User: The target is an RNA methyltransferase from Cytophagales.

Target sequence: MISKGLLKYIRSLQIKKYRLLHQAFTVEGEKSVAELLQSDFELETVLATEKFLLKHTHLLRKGFEVITVGEEELGKAGSMETNNAALAIAKMRPVPEFAWSQHPFILALDEVRDPGNLGTIIRIADWYGLTSIVLSESSADFYNQKVIAATMGSFTRITPHYVDLASFLEKRPQNVPVYGAALEGENVHRQDLQPQGVLVMGNESHGIRPEIMNLVSQPLHIPGRGGAESLNVGTATAILLDNFFRNIQ

Starting binder: MSLSLEELLRLVSGYDPYSDYYWIDFPGIIEYFREKGIKVKEAYSSDGYRLVYDGDNIIRLYDDDGELLSTYDYDDDDDDNDDVIRIPKKR

In silico complex, binder last:
Amino acid sequence: MISKGLLKYIRSLQIKKYRLLHQAFTVEGEKSVAELLQSDFELETVLATEKFLLKHTHLLRKGFEVITVGEEELGKAGSMETNNAALAIAKMRPVPEFAWSQHPFILALDEVRDPGNLGTIIRIADWYGLTSIVLSESSADFYNQKVIAATMGSFTRITPHYVDLASFLEKRPQNVPVYGAALEGENVHRQDLQPQGVLVMGNESHGIRPEIMNLVSQPLHIPGRGGAESLNVGTATAILLDNFFRNIQ
Amino acid sequence: MSLSLEELLRLVSGYDPYSDYYWIDFPGIIEYFREKGIKVKEAYSSDGYRLVYDGDNIIRLYDDDGELLSTYDYDDDDDDNDDVIRIPKKR
């Protein structure tokens, strides 16, 4: 049985200012909570149904509070329309200073604002073995519950670095190429790409900001054969990353 | 010019246009209005919700049909007042 104080705390974490104040966030749903339990995140509390606890007993031997709840209580506490599994409160991890020497290939996001798109991109980054992403400060919040859910567990393996993206790119080491997704760019299929440098992906509507585009030395486009004007940024990211990584043995 | 609820939420706590819900931070809104010296205000969402702040530290939230959805009293330490609520967007 959850107290009114705990319920108010959990609900407040849907709002970014309270996530930042408490350095905490929520994770909802069976898959996401199971991935969290297997991660290095520090947990405060797990609310779970008996069904979830029975299925995942082996994950629940850590030193955090576990409260057995019903589906109605999970619905009141969280943001999911239905949740018959779990909701967890975790502490944000510290973000280390970004080290260029440790990241030969960098995925950078310029104003990616849709949480679903950001979550998809985080999953794609994880798929290709990236451990960090770089984001403009105006991009969606990594710890937004919708972002977390859309990563399908990949949030546990990706570190987000929020930066002034122009300043970040201006301070890059010498001879680091900067690629950017742009409709007027070079055909990606005609490039001999290696996973080295920075790939910038832009806003869902206006693409990469002009001041960032001025720092892109090698704009890339994905050739189309149909009537669509553009691709979803998550889909475009997957295609571009595949072209950077396809020659790795 | 009427006040946008979406902009008010953005100023107070952050607004996620991609969420299926408005997340309403009642104490944050009242603190914001009090900081600005605002005693009475109304804010409207693009899909018809109306938030009404009166000078008694009370917020009332109405739907597009004018039905009262929620009342928040900042001065009432009653356990029945939810500090943060969600209301569905009408899309």

Reply: Every structure and binding effect here is a computed prediction, not a measurement.

User: The first step is D79H, D80A and R86L. Binder loop residue D79 rests against target K4, D80 forms a salt bridge with it, and strand residue R86 hydrogen-bonds to the backbone of target G78 and S79. Would the variant hold more firmly?

Reply: No, it is predicted to hold less firmly, so the starting design remains the current lead. No reliable bound arrangement emerges. Losing both acids beside a lysine, along with arginine's hydrogen bonds, could be responsible, but the changes cannot be judged separately.

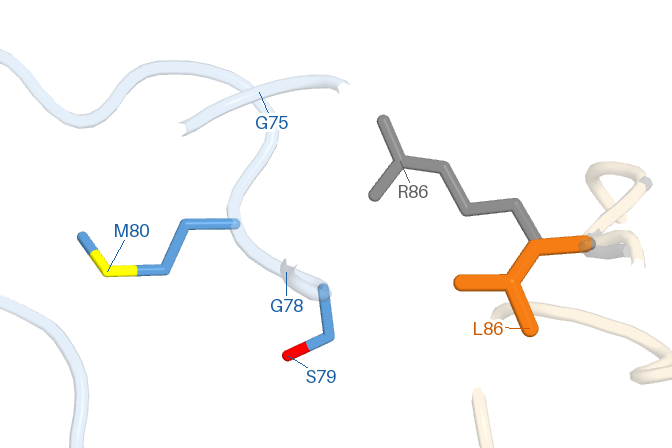
R86L is laid onto the earlier design's pose near target G75, G78, S79 and M80, with the old side chain gray, the new one orange and target residues blue. Dashes in these pictures mark polar contacts in a single prediction; the description keeps to bonds found in a majority of the models.

User: Next come G14A and D79E, both in loops. G14 has no steady contact, while D79 leans on target K4. Stronger or weaker candidate?

Reply: Stronger, by the prediction, and this becomes the current lead. A14 packs against target I15, and E79 makes a backbone hydrogen bond with target K8. Binder D80 now packs on K4, while R86 loses its bond to target S79. The added methyl group suits a hydrophobic neighbor, though either change could be responsible.

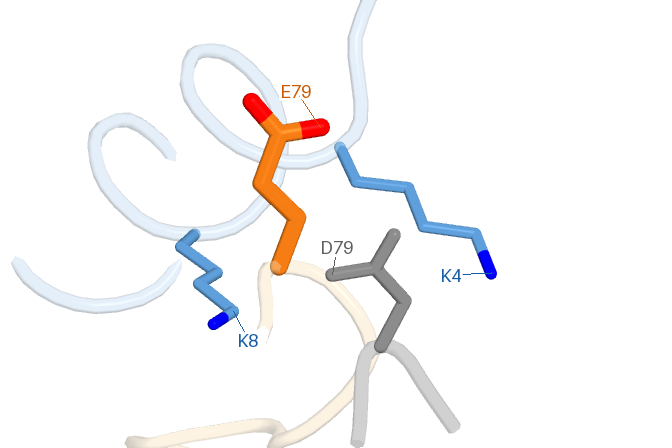
D79E is shown with target K4 and K8.

User: Consider D78E and N81W, where both original loop residues make backbone hydrogen bonds with target K8. True or false: the variant and the current lead bind about equally?

Reply: True, as modelled, so the lead stays. W81 keeps its bond, while E78 and binder E79 lose theirs. Binder D80 moves its salt bridge from target K4 to K8, and D82 pairs with K4. This acidic loop seems able to trade partners at little cost.

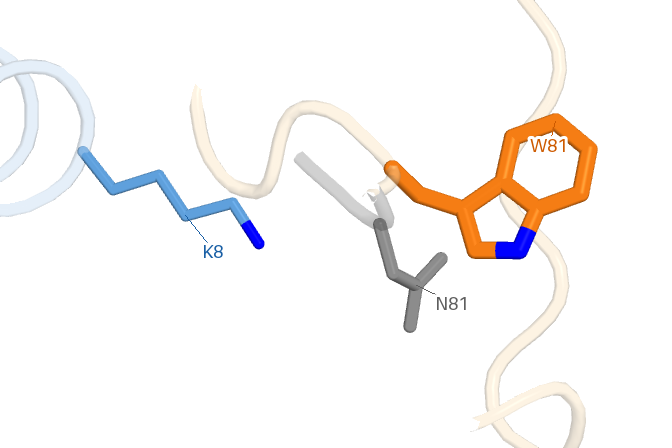
N81W is shown with target K8.

User: D16S and D82E alter two loops. D16 hydrogen-bonds to target N144, and D82 grazes target K8 and R11. Does the hold change?

Reply: Yes, the computed hold weakens, and the pair is dropped. E82 forms a salt bridge with R11, and binder D83 with K8, but S16 has no steady contact. Binder V12 loses its bond to target K17, and A14 and W23 slip off target I15. D16 may help position that region, though it is not changed alone.

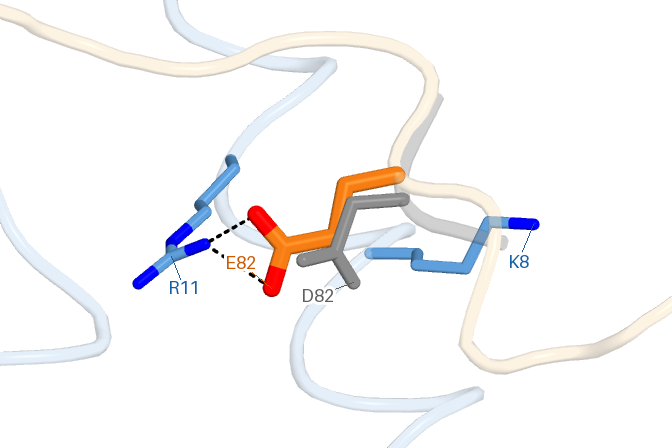
D82E is shown with target K8 and R11.

User: N81E replaces the asparagine that has a backbone hydrogen bond with target K8. Is it a gain-of-binding change?

Reply: No, it is predicted to be neutral and is not kept. E81 retains the bond, though binder E79 loses its own to K8. Asparagine, tryptophan and glutamate all make this contact, suggesting that the side chain matters little.

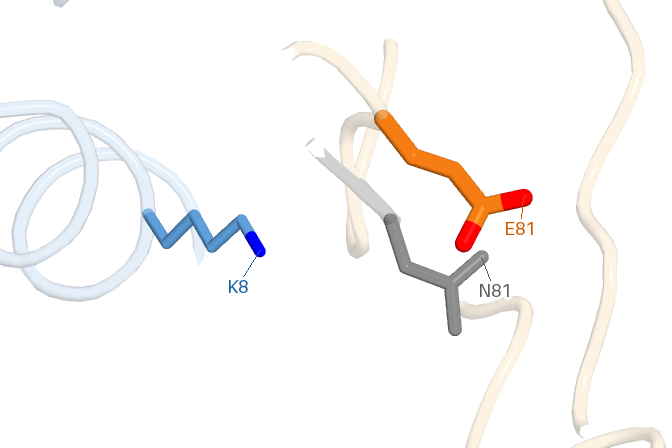
N81E is shown with target K8.

User: Take Y18N, D83Y and R86S. Binder Y18, in a loop, packs against target R113, D114 and P115 and has a backbone hydrogen bond with K146. D83 brushes target K8, and R86 bonds to the backbone of target G75 and G78. Would these tighten the grip?

Reply: No, the predicted grip is far weaker, with no dependable placement, and the lead stays. Asparagine lacks tyrosine's broad ring, and serine lacks arginine's reach. Either loss could matter, as could D83Y.

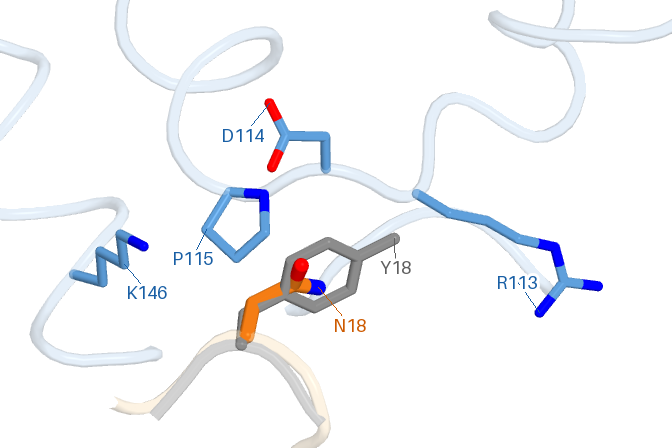
Y18N is shown with target R113, D114, P115 and K146.

User: Now D82E comes with I85L. D82 only skims target K8 and R11, and strand residue I85 has no steady contact. Stronger or weaker?

Reply: Stronger, the prediction suggests, making this the current lead. E82 forms a salt bridge with R11, and L85 stays clear of the target. Binder R86 also comes near R11, a like charge. Glutamate's extra reach plausibly helps, but the same bridge appears in the weaker D16S variant, and I85L may contribute.

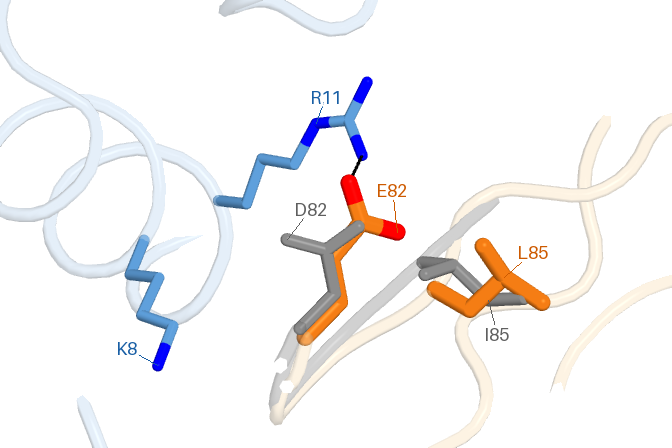
D82E and I85L are shown with target K8 and R11.

User: D80S replaces a loop residue that packs against target K4 and forms a salt bridge with it. True or false: binding stays about equal?

Reply: True, in the prediction, so D80 stays. S80 makes only glancing contact with K4, and binder D78 loses its backbone bond to target K8. The salt bridge looks dispensable, perhaps because other acids remain nearby.

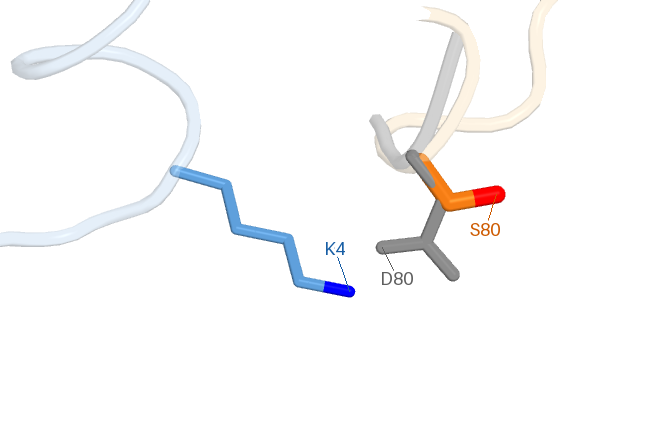
D80S is shown with target K4.

User: What about G28W and D80Y? Helix residue G28 lightly touches target K17 and Y18, and D80 still pairs with target K4. Does the binder hold any differently?

Reply: Yes, it is predicted to lose much of its hold, and neither change is kept. No convincing complex forms. Since serine is tolerated at 80, lost charge alone is an unlikely cause. A bulky ring at either position may crowd the interface.

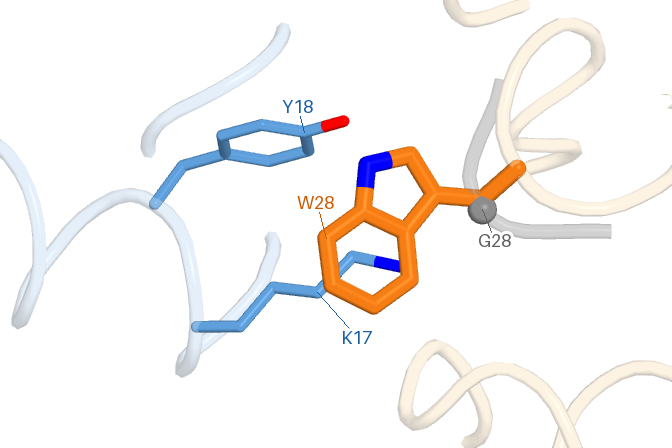
G28W is shown with target K17 and Y18.

User: W23L changes a strand residue lying against target Q14, I15 and S79. Does it gain binding?

Reply: No, computed binding falls sharply, so W23 stays. L23 touches Q14 and I15 but no longer reaches S79. Binder D16 trades target N144 for a salt bridge with K146, and D80 stops packing on target K4. Tryptophan's large, flat ring probably spans a surface that leucine cannot cover.

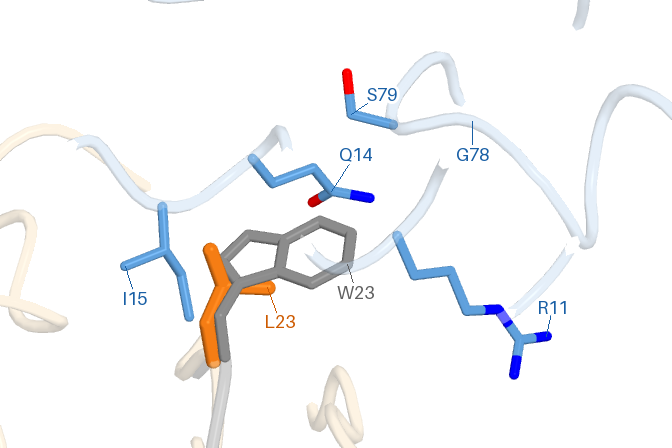
W23L is shown with target R11, Q14, I15, G78 and S79.

User: S13G trims a loop residue that just brushes target I15. Would the binder hold more firmly?

Reply: Yes, it is expected to, and this becomes the current lead. G13 touches I15 just as lightly, so the contacts do not explain the gain. Glycine may let the loop bend more comfortably.

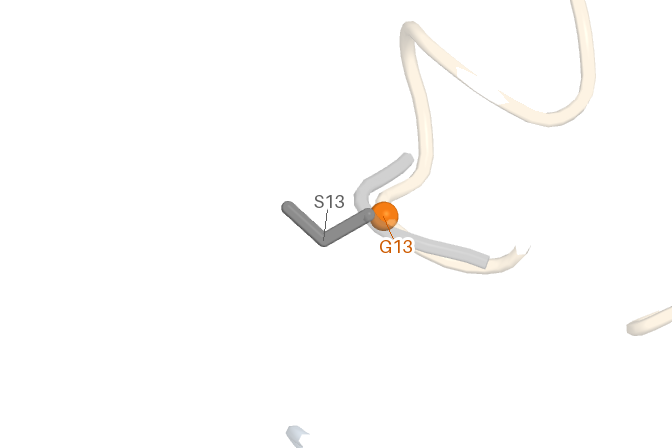
S13G is shown, with no target residue close enough to draw.

User: V40S and E67K change loop residues with no steady target contact. Stronger or weaker?

Reply: Neither; the prediction is equivalent, and the lead stays. Both new residues remain off the interface, which probably explains it, although binder Y21 now packs against target S79.

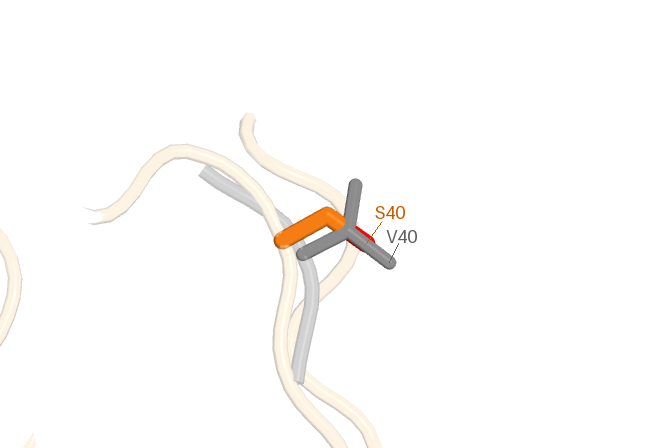
V40S is shown, with no target residue close enough to draw.

User: Y44I changes a strand residue that has no lasting contact with the target. True or false: the two designs bind about equally?

Reply: True, as computed, and it is not adopted. I44 makes no steady contact either, so the interface seems indifferent to the missing ring.

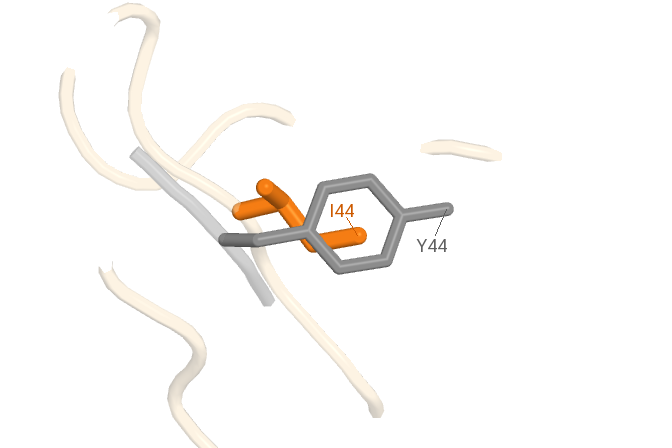
Y44I is shown, with no target residue close enough to draw.

User: Now Y44I joins R34K, in a helix, and L61M, in a strand. None of the original residues steadily touches the target. Any difference in hold?

Reply: Yes, the modelled hold improves, and all three enter the current lead. The new residues also lack steady contacts, but binder D20 gains a salt bridge with target K146, while E79 loses its bond to target K8. The effect is presumably indirect. Y44I alone is neutral, which points to the other changes or the combination.

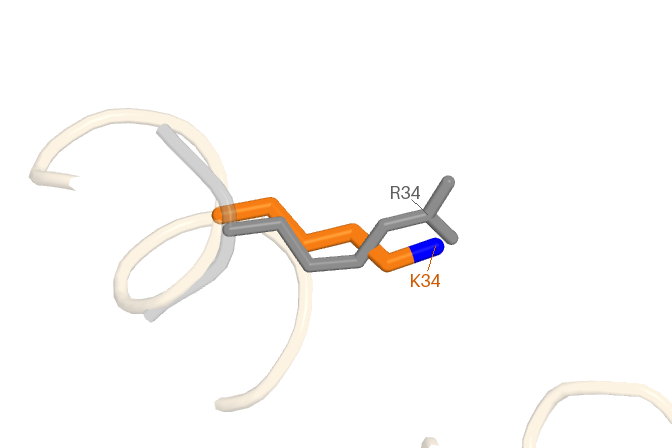
R34K is shown, with no target residue close enough to draw.

User: D56N is in a loop and P88K in a strand, and neither original residue has a steady target contact. Is this a gain-of-binding variant?

Reply: No, predicted binding is unchanged, so the lead stays. N56 remains out of contact, while K88 forms a salt bridge with target E81. Water may compete with that pairing, leaving little net benefit.

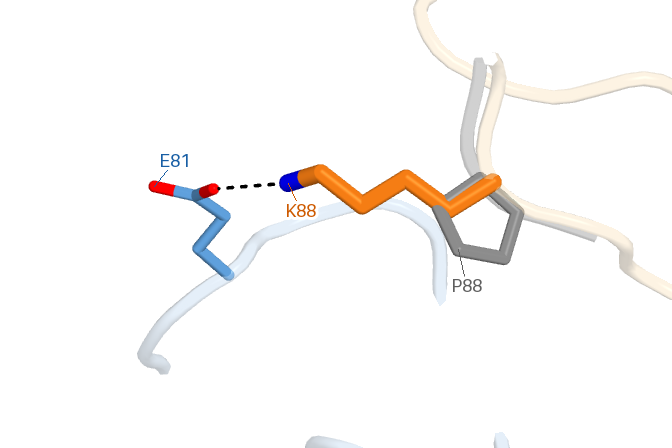
P88K is shown with target E81.

User: Which design is best overall?

Reply: The one carrying S13G, G14A, R34K, Y44I, L61M, D79E, D82E and I85L. It is predicted to bind far better than the start, with a confidently modelled interface.

Final binder: MSLSLEELLRLVGAYDPYSDYYWIDFPGIIEYFKEKGIKVKEAISSDGYRLVYDGDNIIRMYDDDGELLSTYDYDDDDEDNEDVLRIPKKR

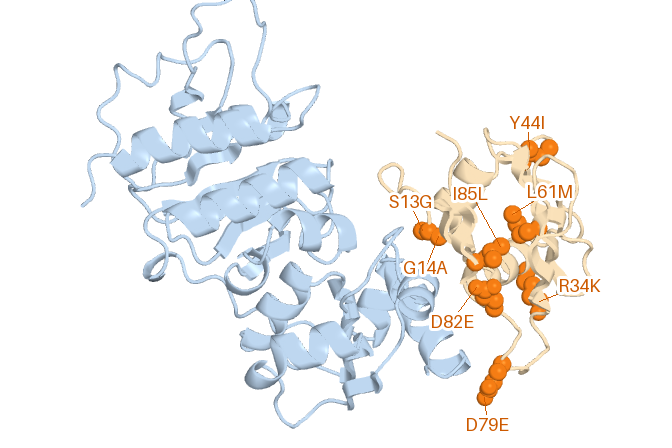
The final complex shows the target in pale blue and the binder in pale orange, with side chains that differ from the start as orange spheres.

User: What does this target want from a binder?

Reply: The predictions most clearly favor tryptophan at binder position 23, across target Q14, I15 and S79. They also favor small residues beside I15: glycine at 13 and, less certainly, alanine at 14. Binder V84 packs against target R11, S12 and I15, though it is never varied.

Acidic side chains suit the target's positive charges: binder D20 meets K146, D25 meets K17, E79 and D80 meet K4, and E82 meets R11. Individual salt bridges need not add predicted strength, and positions 80 and 81 tolerate some change.

Binder Y18 against target R113 to P115, D16 at target N144, and R86 at the backbone of target G75 and G78 look worth keeping, although each is replaced only alongside other changes. The predictions argue against shrinking W23 to leucine, adding bulky rings at 28 and 80 together, or removing the acids at 79 and 80 along with R86.